The target is an ABC transporter ATP-binding protein from Gammaproteobacteria, or possibly one domain of it. Its binding site comprises a β-strand and a neighboring, largely hydrophobic helical surface.

Target sequence: MPSPFLEIIELADGTVALRRPDEEGKPLLTIEFSEEARDFLQGNYVEVAKAMISTGMQMAGQIMEEDPDLEFDEHRVLH

Starting minibinder, 73 residues: MSKERRRYRLEMEREEDDGSVEYIVRVYAEDENGESETPLAIFRFPFEESLSPALVERIARRFALVLLAALAQ

This is the structural model for those sequences.
Amino acid sequence: MPSPFLEIIELADGTVALRRPDEEGKPLLTIEFSEEARDFLQGNYVEVAKAMISTGMQMAGQIMEEDPDLEFDEHRVLH
Amino acid sequence: MSKERRRYRLEMEREEDDGSVEYIVRVYAEDENGESETPLAIFRFPFEESLSPALVERIARRFALVLLAALAQ
Repeated sequence: MPSPFLEIIELADGTVALRRPDEEGKPLLTIEFSEEARDFLQGNYVEVAKAMISTGMQMAGQIMEEDPDLEFDEHRVLH
Repeated sequence: MSKERRRYRLEMEREEDDGSVEYIVRVYAEDENGESETPLAIFRFPFEESLSPALVERIARRFALVLLAALAQ
């Protein structure tokens, strides 16, 4: 049974990862910011990543209930 | 500076590596001078059975909106 807890950690290179505490080294997702973005955010980029994850997880629950059948997005690369 | 209207483009890539699947989304900023060569952020979604490409795209769009709002501060 997977852990019900999730933790957000910051890796040595500044990448922010979401993982289960009892799973070694395999995050559920990672967020990496460019140097430019981190410079603009300064010390707040971890808080921004936390907000992203929180909002995204809430939205994922809603989407799975409202629109579970979505098409593949290969055509979205074009302008 | 930050009041300039910014547009962004998401690029999603699916990588398979020795039985693992990972979705990678890159967020590029666009302004009146063109698109940045370096993405503002990269999101990685390692294999998870409940994640579909469409779900990943929707989550990544929300991530990008949060990022852009933070950069506008």

All structures and outcomes here were computed, and statements about binding reflect predicted interface quality without experimental support.

At the start, binder Leu40, Ile42 and Arg44 formed backbone hydrogen bonds with target Ser34, Glu32 and Thr30, pairing strand with strand. A binder helix rested on the adjacent hydrophobic surface. Each design was made from the best one so far, called the current lead, and compared with it.

## Design 1: L67F

The L67F variant was predicted to be a weaker binder than the starting design, which remained the lead. On the binder helix, Leu67 contacted target Phe33 and Met52. Phenylalanine kept both and reached Ala37, but its rigid ring may have crowded the site. Extra contact need not mean a better fit.

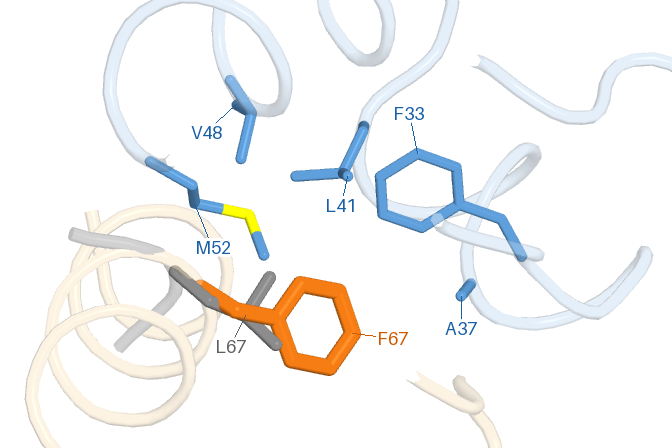
L67F, with the old side chain gray, the new one orange, and target Phe33, Ala37, Leu41, Val48 and Met52 blue. These views use one predicted model apiece and draw its polar contacts as dashes; only those that persist from model to model count as bonds in the text.

## Design 2: P46R

P46R was a predicted gain for binding and became the current lead. Proline in this binder loop had rested against target Leu28. With arginine, the pose shifted and a backbone hydrogen bond to Leu28 formed, although the side chain lay against the like-charged target Lys26. Proline lacks a backbone NH, so the benefit plausibly came from extending the strand pairing.

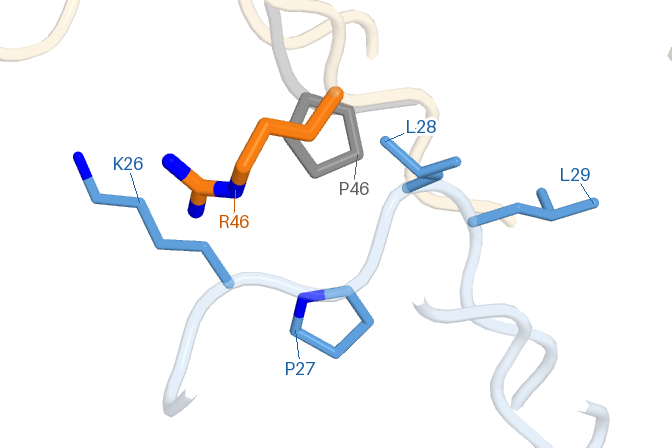
P46R beside target Lys26, Pro27, Leu28 and Leu29.

## Design 3: F63M

The F63M variant bound the target better in the model and was carried forward. Both side chains at this helix position touched target Leu29, Ile31 and Met52. Elsewhere, binder Phe43, Phe47 and Ile59 gained contacts with target Met52, Met57 and Gly56, respectively. Flexible methionine may have let the surfaces settle together.

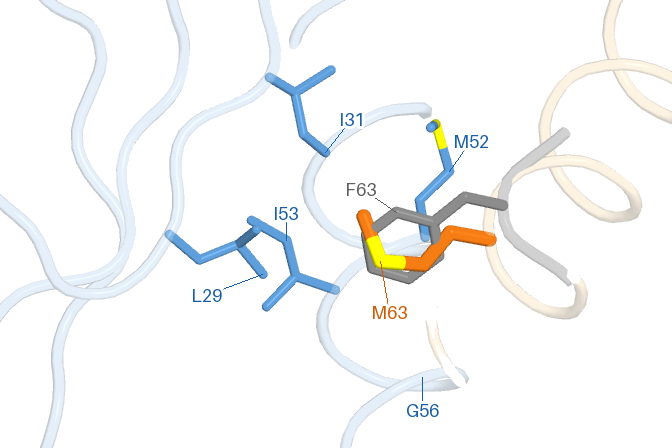
F63M among target Leu29, Ile31, Met52, Ile53 and Gly56.

## Design 4: F43L

F43L probably made no real difference to predicted affinity and was not kept. On the binder strand, leucine retained target Ile31 but lost Met52, while binder Met63 picked up target Gly56. A smaller hydrophobic residue apparently sufficed.

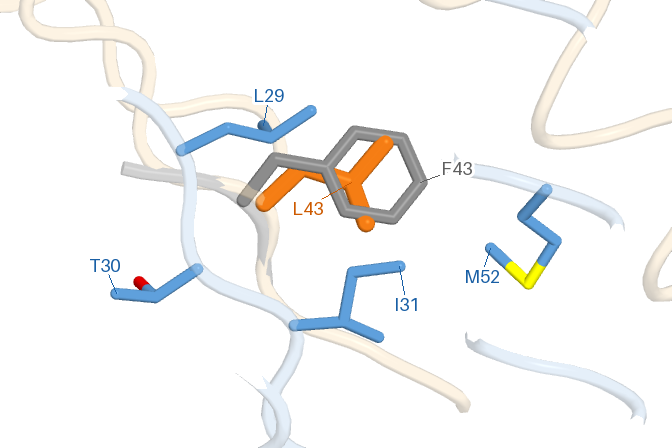
F43L near target Leu29, Thr30, Ile31 and Met52.

## Design 5: E30V/E49R/R62E

Carrying E30V/E49R/R62E, the binder formed a modelled interaction matching that of the current lead, which stayed. Binder loop position 30 had no stable contact either way, while Arg49 newly grazed target Met64. On the helix, Glu62 kept arginine's contact with target Met59 but lost Thr55. Small opposing effects could have cancelled.

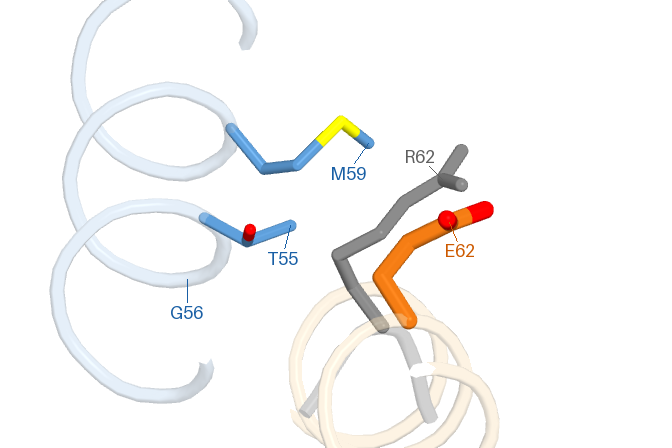
R62E beside target Thr55, Gly56 and Met59.

## Design 6: S2P

The S2P variant was computed to be equivalent to the current lead and was set aside. Neither serine nor proline near the binder's N-terminus engaged the target consistently.

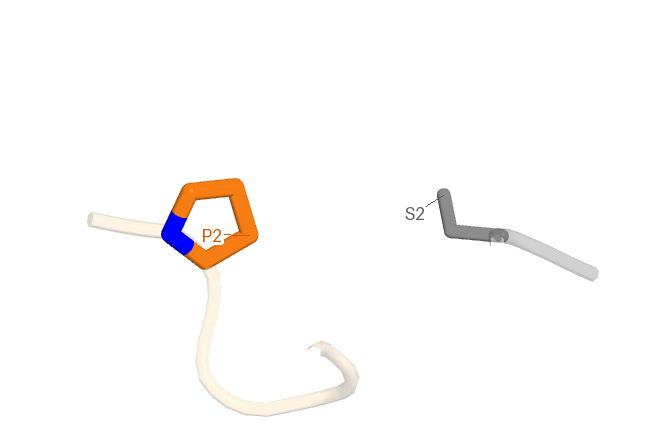
S2P, with the old binder overlaid on the new pose and no target residue near enough to draw.

## Design 7: P53T

P53T was predicted to be binding-neutral and was not retained. Replacing proline frees the backbone, but this binder helix position had no lasting target contact before or after.

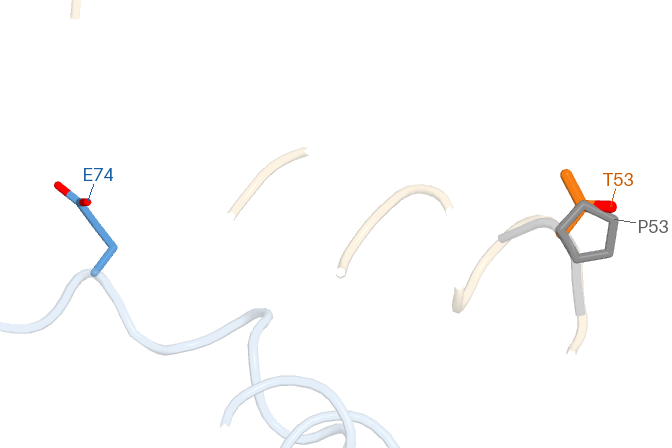
P53T with target Glu74.

## Design 8: M1P/E49R/L55A

The M1P/E49R/L55A variant was predicted to bind better and became the current lead. Binder position 1 remained uninvolved. Unlike glutamate, Arg49 leaned on target Met64 and hydrogen-bonded to the backbone of Pro68. On the binder helix, Ala55 kept target Ile63 but gave up leucine's contacts with Ala60 and Met64.

Binder Arg58 and Ile59 also gained contact with target Met59, and Ile59 with target Ile63. Trimming position 55 may have let the helices approach while arginine secured the loop, but no substitution could be credited alone.

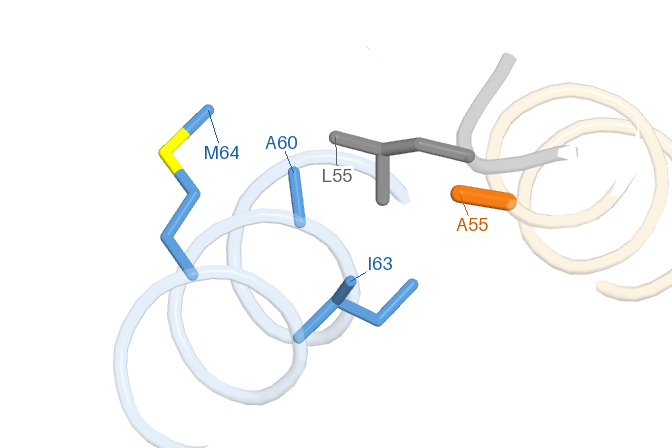
L55A facing target Ala60, Ile63 and Met64.

## Design 9: F45Y

F45Y probably left predicted affinity unchanged, and the current lead stood. Either ring on the binder strand lay against target Leu29, and the added hydroxyl found no target partner.

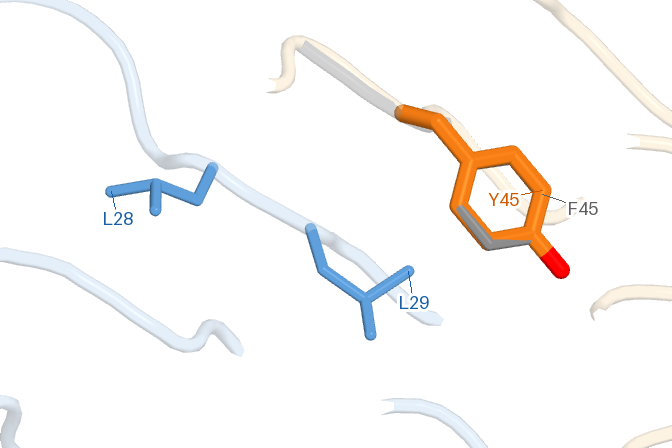
F45Y beside target Leu28 and Leu29.

## Design 10: F45Y/S50P/L67F

With F45Y/S50P/L67F, the modelled interaction was weaker than the current lead's, and the set was dropped. Binder Tyr45 kept target Leu29, loop residue Pro50 newly met target Glu71, and Phe67 again added target Ala37. Binder Arg44 gained a salt bridge to target Glu32, while Phe47 lost target Met57. The earlier single substitutions made L67F the likeliest cause, though S50P was not isolated.

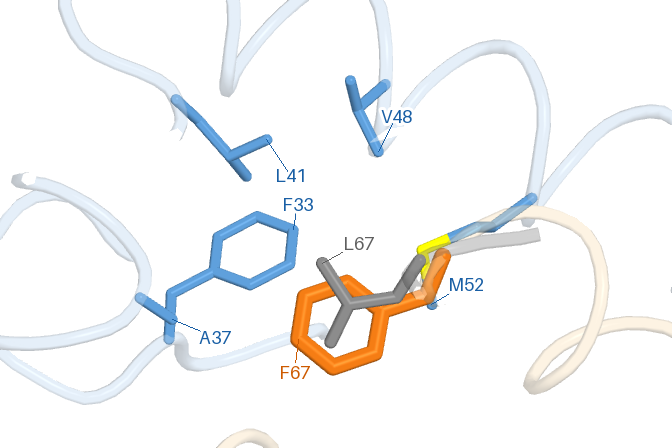
L67F among target Phe33, Ala37, Leu41, Val48 and Met52.

## Design 11: Y8F/S20A/A55V

The Y8F/S20A/A55V variant was an equivalent binder by prediction and was not adopted. Binder strand positions 8 and 20 stayed outside the interface. Val55 touched target Ile63 as alanine had, while binder Ile59 lost target Met59 and Ile63 at no evident cost.

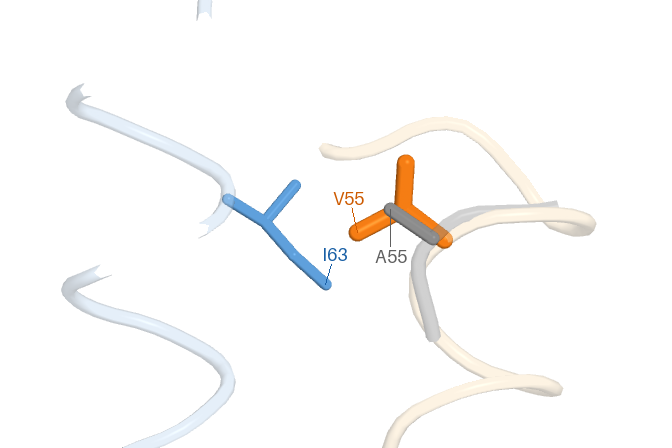
A55V next to target Ile63.

## Design 12: L67F

L67F, alone on the current lead, was a predicted loss for binding and was discarded. The ring again added target Ala37 to Phe33 and Met52, while binder Glu48 and Arg58 lost target Leu28 and Ile63, respectively. The repeated result suggested a space better shaped for leucine.

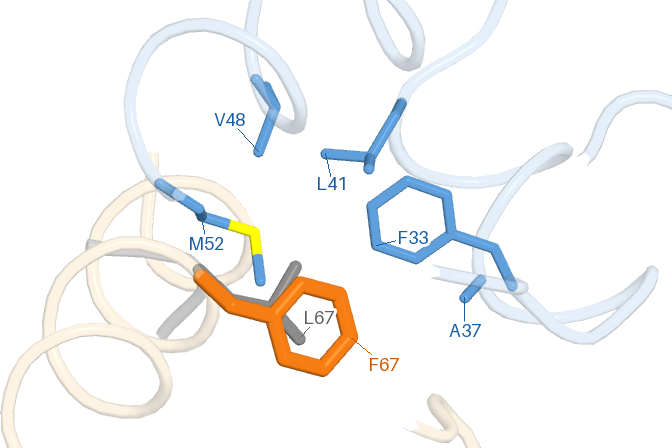
L67F with target Phe33, Ala37, Leu41, Val48 and Met52.

## Design 13: R49H

The R49H variant bound about as well in the model, and arginine stayed. Histidine lost the contacts with target Met64 and Pro68 and only brushed Glu71. Those arginine contacts therefore seemed dispensable.

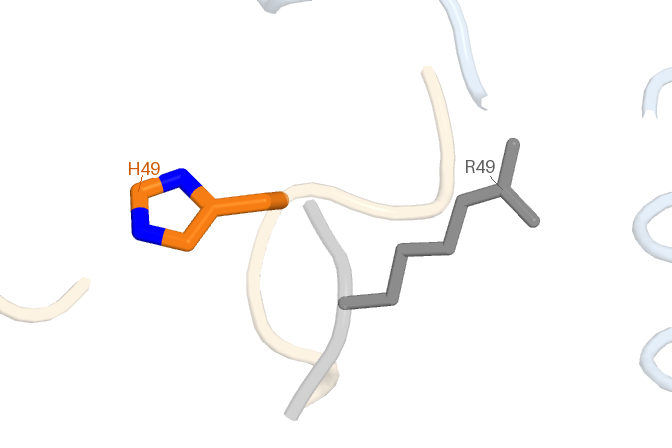
R49H, with the old binder overlaid on the new pose and no target residue within drawing range.

## Design 14: A41H/I42Y/F43W

A41H/I42Y/F43W brought a large loss in predicted affinity and was rejected. On the binder's pairing strand, His41 kept target Phe33, reached Ala37 and hydrogen-bonded to the Glu32 backbone. Tyr42 preserved the backbone bond to target Glu32 and added packing and another hydrogen bond there. Trp43 retained target Ile31 and Met52.

However, binder Phe47 and Glu48 lost target Met57 and Leu28, respectively. The combined bulk may have displaced the following loop, though the contacts did not fully explain so large a drop or identify one culprit.

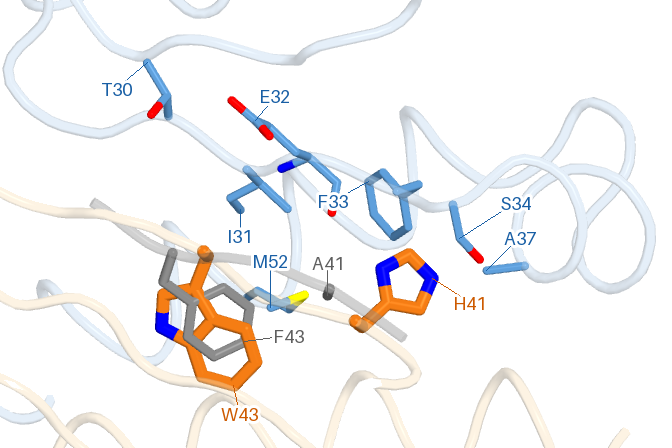
F43W and A41H along target Thr30 to Ser34, with Ala37 and Met52.

## Design 15: L40V/F45V/L51F

Carrying L40V/F45V/L51F, the binder matched the current lead in predicted strength and did not replace it. Binder Val40 kept the backbone bond to target Ser34. Val45 only skimmed target Leu28 and Leu29, loosening phenylalanine's hold on Leu29. In the loop, Phe51 added target Ala60 and Ile63 to Met64, perhaps compensating.

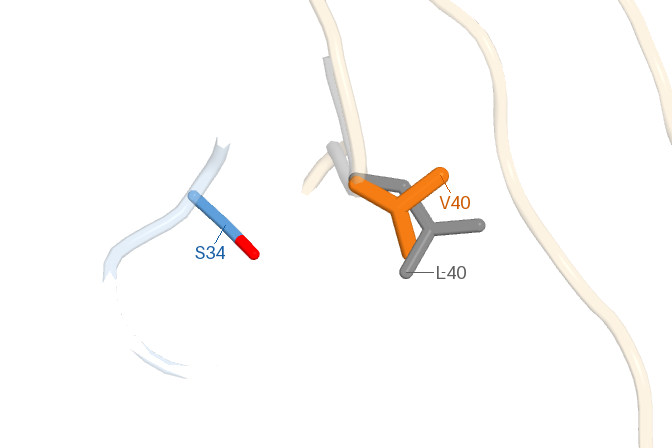
L40V beside target Ser34.

## Design 16: F43L

The F43L variant, set against the current lead, was again predicted to be equivalent, so phenylalanine stayed. Leucine held target Ile31 and lost Met52, reinforcing the inference that the longer reach was optional.

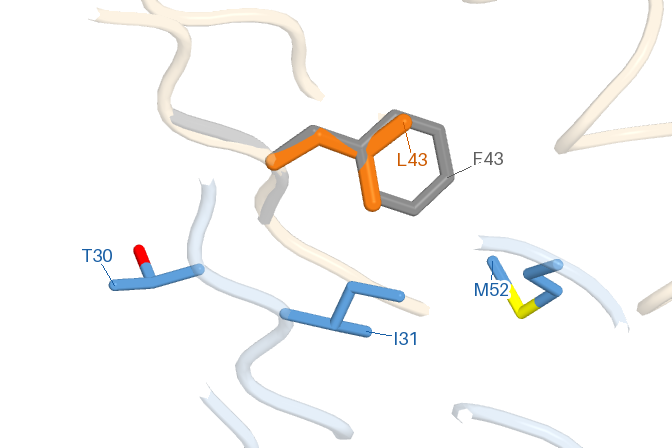
F43L near target Thr30, Ile31 and Met52.

## Design 17: R46D

R46D was binding-neutral in the prediction and was not kept. Aspartate lost arginine's packing with target Lys26 and Leu28, and binder Asp17 lost its salt bridge to Lys26. The like-charge pairing disappeared too, while the backbone bond to Leu28 survived. Tolerance of either charge supported the backbone explanation for P46R.

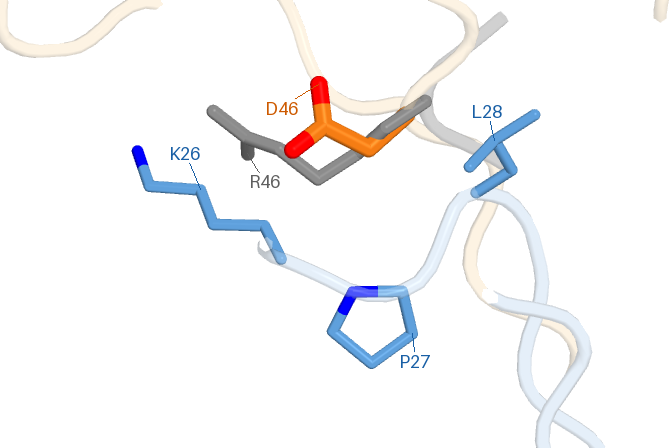
R46D beside target Lys26, Pro27 and Leu28.

## The final lead

Design 8 was the overall best. It carried M1P/P46R/E49R/L55A/F63M and was predicted to bind far better than the start.

Final sequence: PSKERRRYRLEMEREEDDGSVEYIVRVYAEDENGESETPLAIFRFRFERSLSPAAVERIARRMALVLLAALAQ

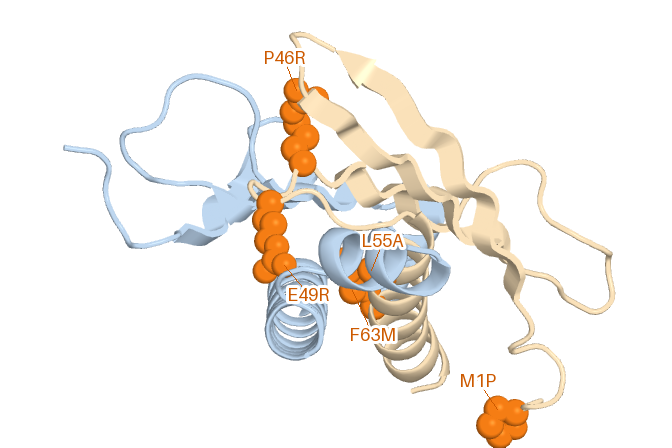
The final complex, with the target pale blue, the binder pale orange and side chains changed from the start as orange spheres.

The predictions favored a binder that paired its backbone with the target strand through positions 40, 42, 44 and 46. Position 46 accepted arginine or aspartate, whereas proline fared worse. Hydrophobic side chains accompanied the pairing: phenylalanine or leucine at 43, and phenylalanine or tyrosine at 45, where valine was also tolerated in combination.

On the binder helix, the models preferred flexible methionine at 63 and leucine at 67, both against target Met52. Binder Ile59, Val66, Ala70 and Leu71 completed that hydrophobic face but were never varied. Ala55 and Arg49 belonged to a favorable combination, though neither appeared uniquely required. The predictions argued against proline at 46, phenylalanine at 63 or 67, and enlarging positions 41 to 43 together.